# Tuning a minibinder against a CPCC domain protein

The target is a cysteine-rich CPCC domain-containing protein from Bacillota.

Target sequence: MSKKEYKYLPEVKSREIISNQSNDEVYVKGNSPCPCCGFITIPNNGNALSYVCPVCLWEIDLFLKSDNEASDLNHGLTLIEARKNYKDYGAVLYNLKEYSREPLEKEYPNK

Starting binder: SPEAEAMRRYLLNIVSQIAQMLQGEELDRKNDFFRDKILRNLSEALSYIDQGRFDEAFEKAMMAYNAVLAFRQRYYPDQ

Co-folded model of the target and the binder:
């Protein structure tokens, strides 16, 4: 039985599917910086395909090879373009700004 | 085969659990962005399950799950 290990399914207990990890939790603890806005919003240490950053609305695309590569998950935006848009008006696309929020205190990078 | 039937049941259970999470969320017309993303990925997961393409189905289910989590962190970050 070939199932992908997917550590962030909280309601499916598949202990035999989680490879050599030391616990039975469905995802790795800890958030990591969003590649677009830099706030600590992305779960599973960044391994969260299609997760949408709540601050800037960048959708995590684990298939990108460079910041200049267009992301199909992000309407063809590159990270370079998305970062500029976030800086300019607070979201990766202007029409998505209504879904964004300000970062929480806990989401700021620690020194 | 028995292995394929087991995988189908496993994936259908995952899709069902994600759909139940969506039922419990406060999604209205203002949240069409998240709702559309979740529902599209669930629909594609079901289609791949029906085709026996279980790796693709699993990926789509995880994308739907991540969209639910993203919605929660956008609107209910303390819960």
């Amino acid at each position: 039985m070939s199932k992908k290990e997917y550590k962030y399914l909280p309601e499916v207990k598949s202990r035999e599917i989680i490879s050599n990890q030391s616990n039975d939790e469905v995802y790795v603890k800890g958030n990591s910086p969003c590649p677009c806005c830099g706030f600590i919003t992305i779960p599973n240490n960044g391994n969260a395909l299609s997760y949408v950053c709540p601050v800037c609305l960048w959708e995590i695309d684990l298939f990108l090879k460079s910041d200049n590569e267009a992301s199909d998950l992000n309407h063809g935006l590159t990270l370079i373009e998305a970062r500029k848009n976030y800086k300019d008006y607070g979201a990766v696309l202007y029409n998505l700004k209504e879904y964004s929020r300000e970062p929480l205190e806990k989401e700021y990078p620690n020194k | 085969s028995p292995e394929a039937e087991a995988m189908r049941r496993y994936l259908l259970n995952i899709v069902s659990q994600i759909a139940q999470m969506l039922q419990g969320e406060e999604l209205d017309r203002k949240n069409d962005f998240f709702r559309d993303k979740i529902l599209r990925n669930l629909s594609e997961a079901l289609s791949y399950i029906d085709q026996g393409r279980f790796d693709e189905a699993f990926e789509k289910a995880m994308m739907a799950y991540n969209a639910v989590l993203a919605f929660r962190q956008r609107y209910y970050p303390d819960q």

All structures and outcomes described here are computed predictions; none has been measured.

## Helix 3 and the target's loops

Q: In helix 3, the binder's Gln73 hydrogen-bonds through its backbone to target Arg101. What does Q73H do?

A: Predicted affinity is about the same, so the starting design remains the running best. In a shifted pose, His73 keeps that bond, lies against target Val28, Thr41 and Pro54, and hydrogen-bonds to Tyr51, Glu107 and the Thr41 backbone. Extra contacts need not make a better design.

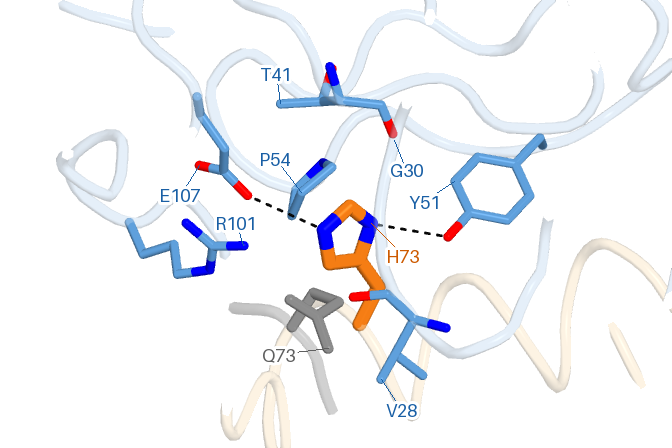
Q73H, with the old side chain gray, the new one orange, and target residues including Thr41, Tyr51, Arg101 and Glu107 blue. The close-ups each come from a single predicted structure, whose polar contacts are dashed; a bond that most other predictions lack is treated as absent in the text.

Q: Binder Glu59 rests against target Leu49. Does reversing its charge with E59K matter?

A: The mutation is computed to be neutral and is dropped. Lys59 still meets Leu49, though the pose moves and binder Asn66 leaves target Ala48. The contact probably relies on the hydrocarbon stem both side chains share.

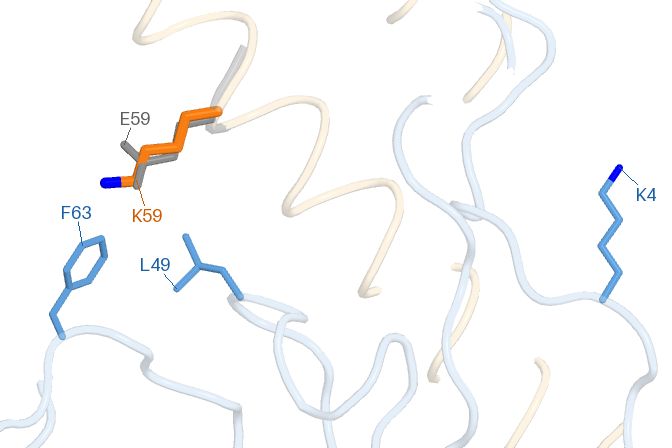
E59K beside target Lys4, Leu49 and Phe63.

Q: Binder Met62 lies against target Tyr8. What follows from M62E?

A: Predicted affinity increases, and this becomes the running best. Glu62 touches target Leu9 instead. A charged side chain may suit a partly exposed position better than methionine, but the contacts alone do not explain the gain.

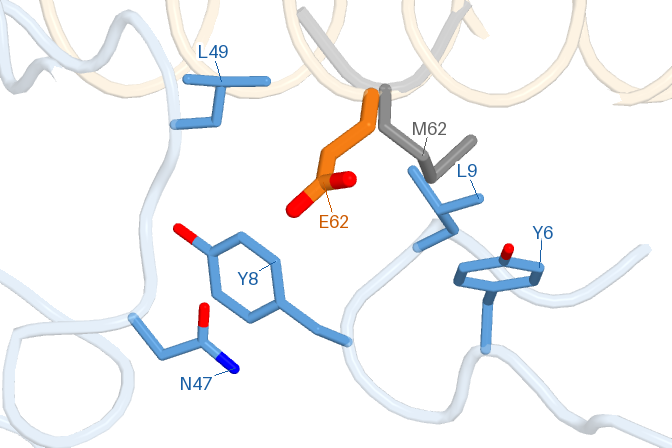
M62E among target residues including Tyr8, Leu9 and Leu49.

## Helix 1 and the tail

Q: Met21, in binder helix 1, has no lasting target contact. How does M21L fare?

A: It is predicted to bind about as well, so methionine stays. Leu21 finds no steady partner either. As the pose adjusts, binder Phe34 reaches target Leu57, and binder Asn66 loses its hydrogen bond to target Tyr8.

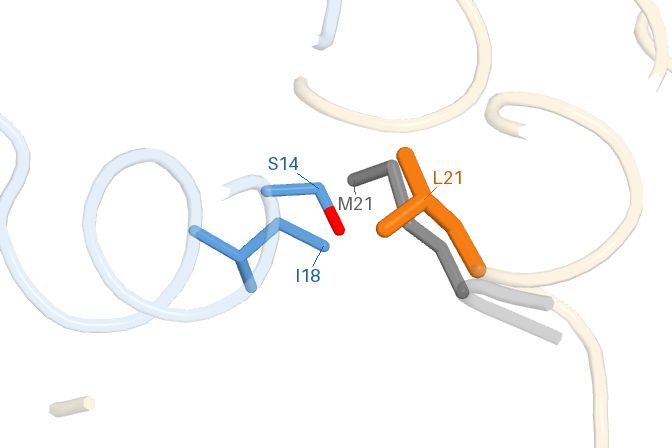
M21L with target Ser14 and Ile18.

Q: In the binder's tail, Asp78 grazes target Tyr27. What about D78L?

A: Predicted binding hardly changes, and the mutation is set aside. The binder repositions, with Leu78 hydrogen-bonding to target Lys106 through its backbone, which requires no particular side chain.

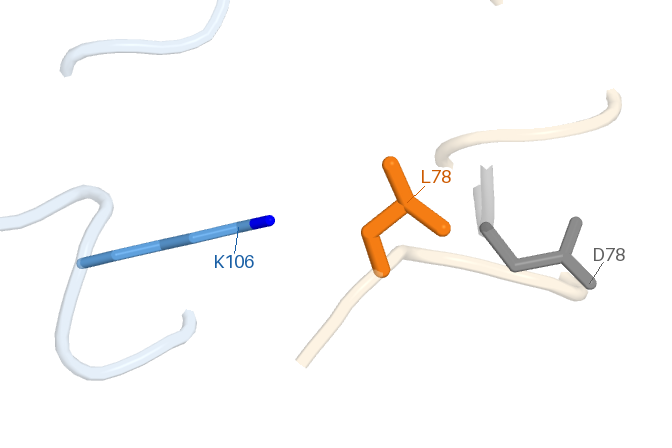
D78L near target Lys106.

## Around target Tyr8, Val12 and Leu49

Q: Binder Tyr65, in helix 3, covers target Tyr8, Leu9 and Pro10. What happens with Y65L?

A: By the model, binding is about as likely, and tyrosine is retained. Leu65 makes no steady contact, the pose shifts, and binder Asn66 and Leu69 part from target Tyr8 and Tyr51, respectively. The aromatic packing apparently contributes less than its extent suggests.

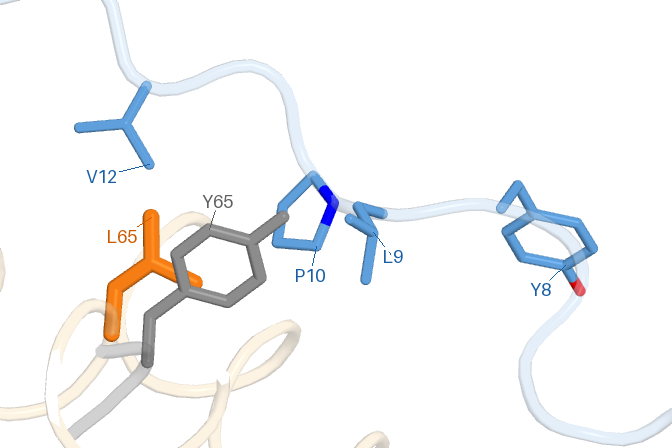
Y65L facing target Tyr8, Leu9, Pro10 and Val12.

Q: Nearby, binder Met63 sits against target Leu49 and Ser50. What is the effect of M63Q?

A: It is predicted to impair binding and is discarded. Gln63 keeps Ser50, but in the altered pose both it and binder Glu59 lose Leu49. Binder Asn66 also loses its bond to target Tyr8, while contacts form with target Leu57 and Tyr99. A polar amide probably covers Leu49 less well than nonpolar methionine.

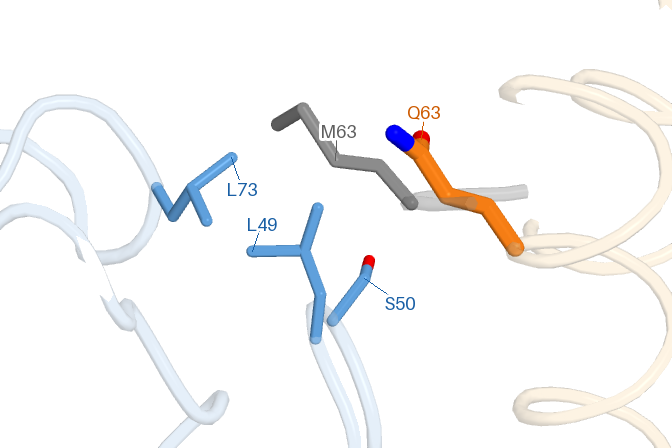
M63Q with target Leu49, Ser50 and Leu73.

Q: In helix 1, binder Asn13 touches target Val12. What does L in its place, N13L, do?

A: Predicted affinity holds level, leaving the running best unchanged. Leu13 also touches Val12, binder Ile14 gains target Leu9, and binder Asn66 loses its bond to target Tyr8. These changes may offset each other.

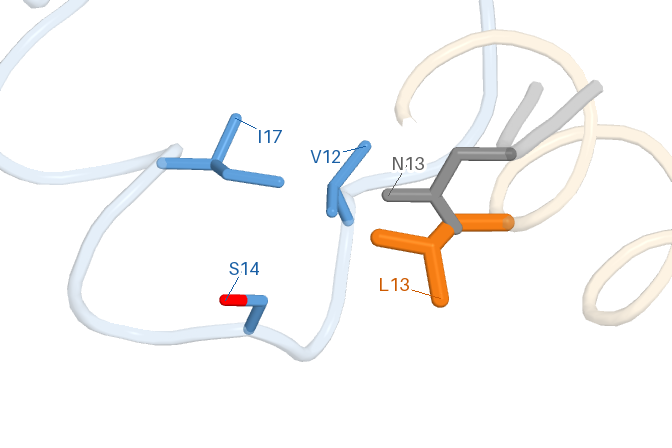
N13L beside target Val12, Ser14 and Ile17.

## The target's strand and the surrounding helices

Q: Binder Ala70, in helix 3, presses against Tyr51 and Val52 on a target strand. What comes of removing its methyl group with A70G?

A: The mutation is computed to be favorable and joins M62E in the running best. Gly70 only brushes target Tyr51, Val52 and Pro54. In binder helix 2, Asp32 gains packing and a hydrogen bond with target Tyr99, and Phe34 gains target Leu57, while Phe33 leaves target Val52 and Leu57. Glycine usually destabilizes helices, but here the extra room may let the binder settle more comfortably.

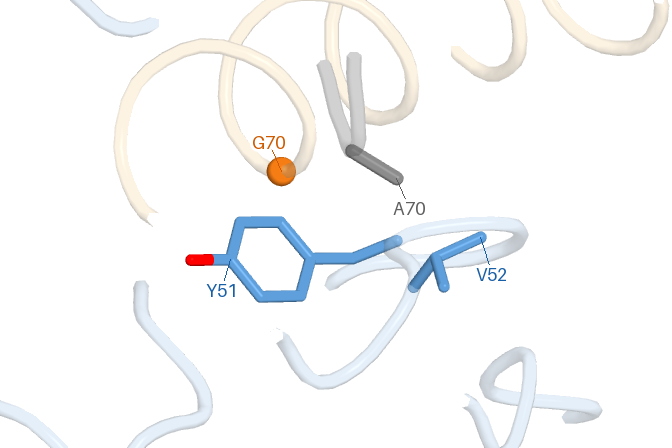
A70G opposite target Tyr51 and Val52.

Q: Binder Asn13 now only skims target Val12. How does N13D turn out?

A: The variant is predicted to bind similarly and is not kept. Asp13 has no steady partner, and the shifted pose separates binder Tyr65 from target Tyr8 and Pro10. With leucine and aspartate both tolerated, position 13 seems to matter little.

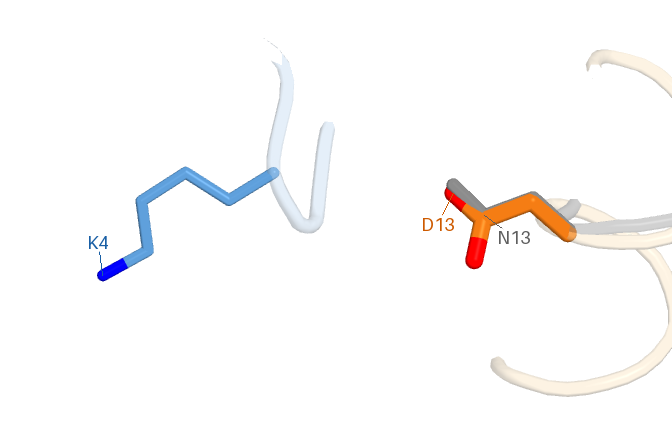
N13D with target Lys4, the old binder superimposed on the new pose.

Q: Arg72, in binder helix 3, makes no consistent target contact. What does R72P do?

A: Predicted affinity decreases sharply, so arginine stays. No reliable bound arrangement emerges. Proline lacks the backbone hydrogen needed for helical bonding, so it probably distorts the helix just before binder Arg74, which engages target Pro54 and Tyr99 through Arg101.

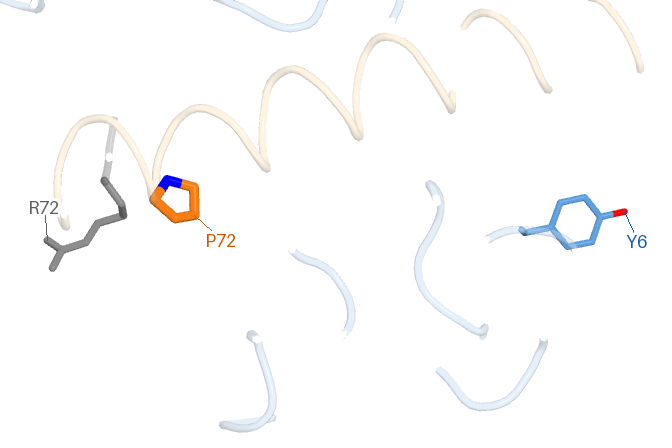
R72P with target Tyr6.

Q: Binder Asp32 leans on target Tyr99 and hydrogen-bonds to it. What happens with D32A?

A: The computed effect is negligible, and aspartate remains. The pose moves, leaving Ala32 in only glancing contact with Tyr99. That hydrogen bond is therefore unlikely to explain the benefit of A70G by itself.

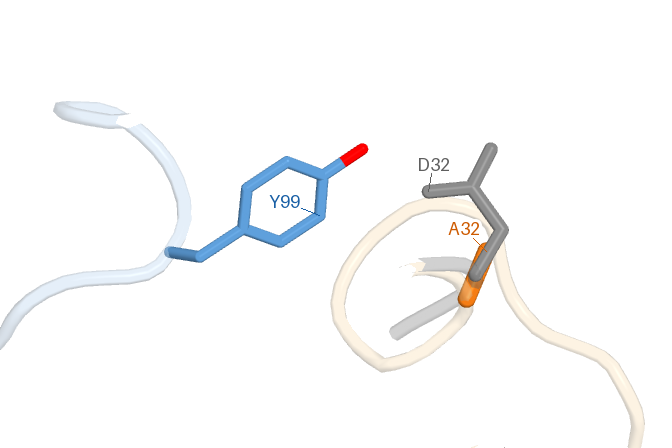
D32A next to target Tyr99.

## The periphery

Q: Pro2, at the start of binder helix 1, has no stable target contact. Does P2E make a difference?

A: Predicted binding is essentially unchanged, and the mutation is left out. Although the pose shifts, Glu2 gains no partner, probably because it lies too far away.

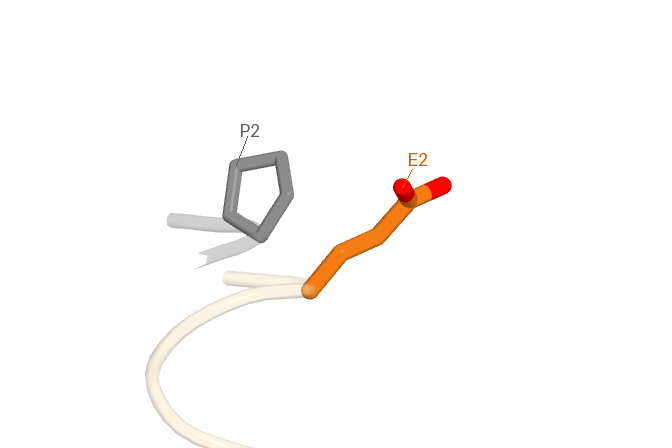
P2E, with no target residue close enough to draw.

Q: The binder's terminal Gln79 also lacks a steady contact. What about Q79E?

A: It is about as likely to bind, by the model, so glutamine stays. Glu79 grazes target Lys3. The charges are complementary, but such a light, presumably exposed contact may be worth little.

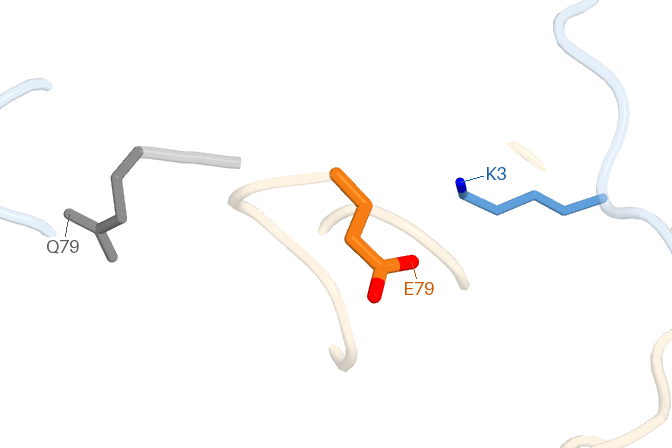
Q79E near target Lys3, the old binder overlaid on the new pose.

Q: Binder Phe58, in helix 3, initially touched target Lys4 and Leu9 but now holds no steady contact. How does F58L fare?

A: It is computed to be neutral and is not adopted. Leu58 is similarly unengaged, suggesting the ring is dispensable. Elsewhere, binder Gln73 gains target Pro54, and binder Asp32 loses target Tyr99.

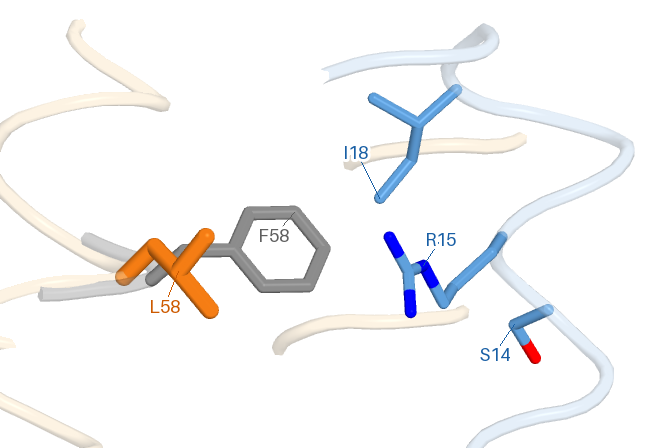
F58L with target Ser14, Arg15 and Ile18.

Q: Binder Asp78 now lightly touches target Lys106. What does lengthening it with D78E do?

A: Predicted affinity stays about level, and the running best stands. Glu78 reaches target Tyr27 and forms a backbone hydrogen bond to Lys106. As with leucine here, the tail may be too mobile for added contacts to count.

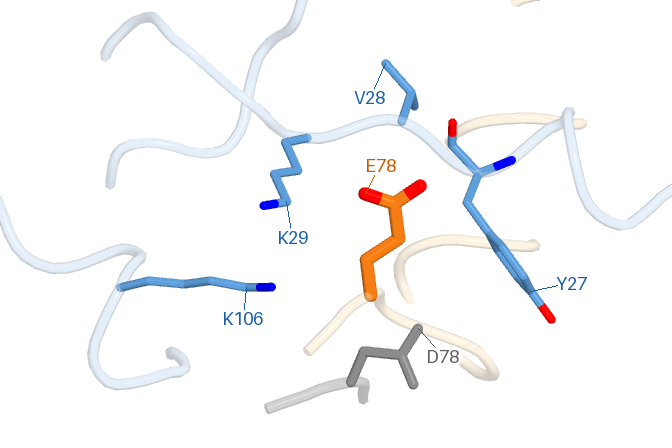
D78E among target Tyr27, Val28, Lys29 and Lys106.

## The whole interface

The overall best design carries M62E+A70G and is predicted to bind better than the start, with a confidently modelled interface.

Final binder: SPEAEAMRRYLLNIVSQIAQMLQGEELDRKNDFFRDKILRNLSEALSYIDQGRFDEAFEKAEMAYNAVLGFRQRYYPDQ

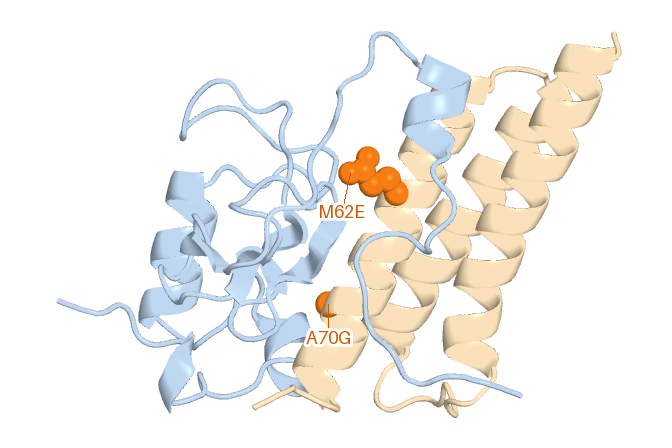
The final complex, with the target pale blue, the binder pale orange and M62E+A70G marked by orange spheres.

The predictions favor a binder that covers the target's nonpolar surface from helices 2 and 3. Binder Met63 meets target Leu49, Phe34 meets target Val52 and Leu57, Phe33 meets target Leu96 and Tyr99, and Leu69 meets target Tyr8 and Tyr51. Polar contacts accompany these: binder Lys37 forms a salt bridge with target Glu59, while binder Asn66 and Arg74 hydrogen-bond to the target's backbone. Of these positions only 63 is tested, so the importance of the others is inferred from structure.

Among the side chains tried, the predictions favor glutamate over methionine at binder position 62, nonpolar methionine at 63 and tiny glycine at 70. They argue against a polar amide at 63 and strongly against proline at 72, and they show little reward for adding contacts at position 73 or along the tail.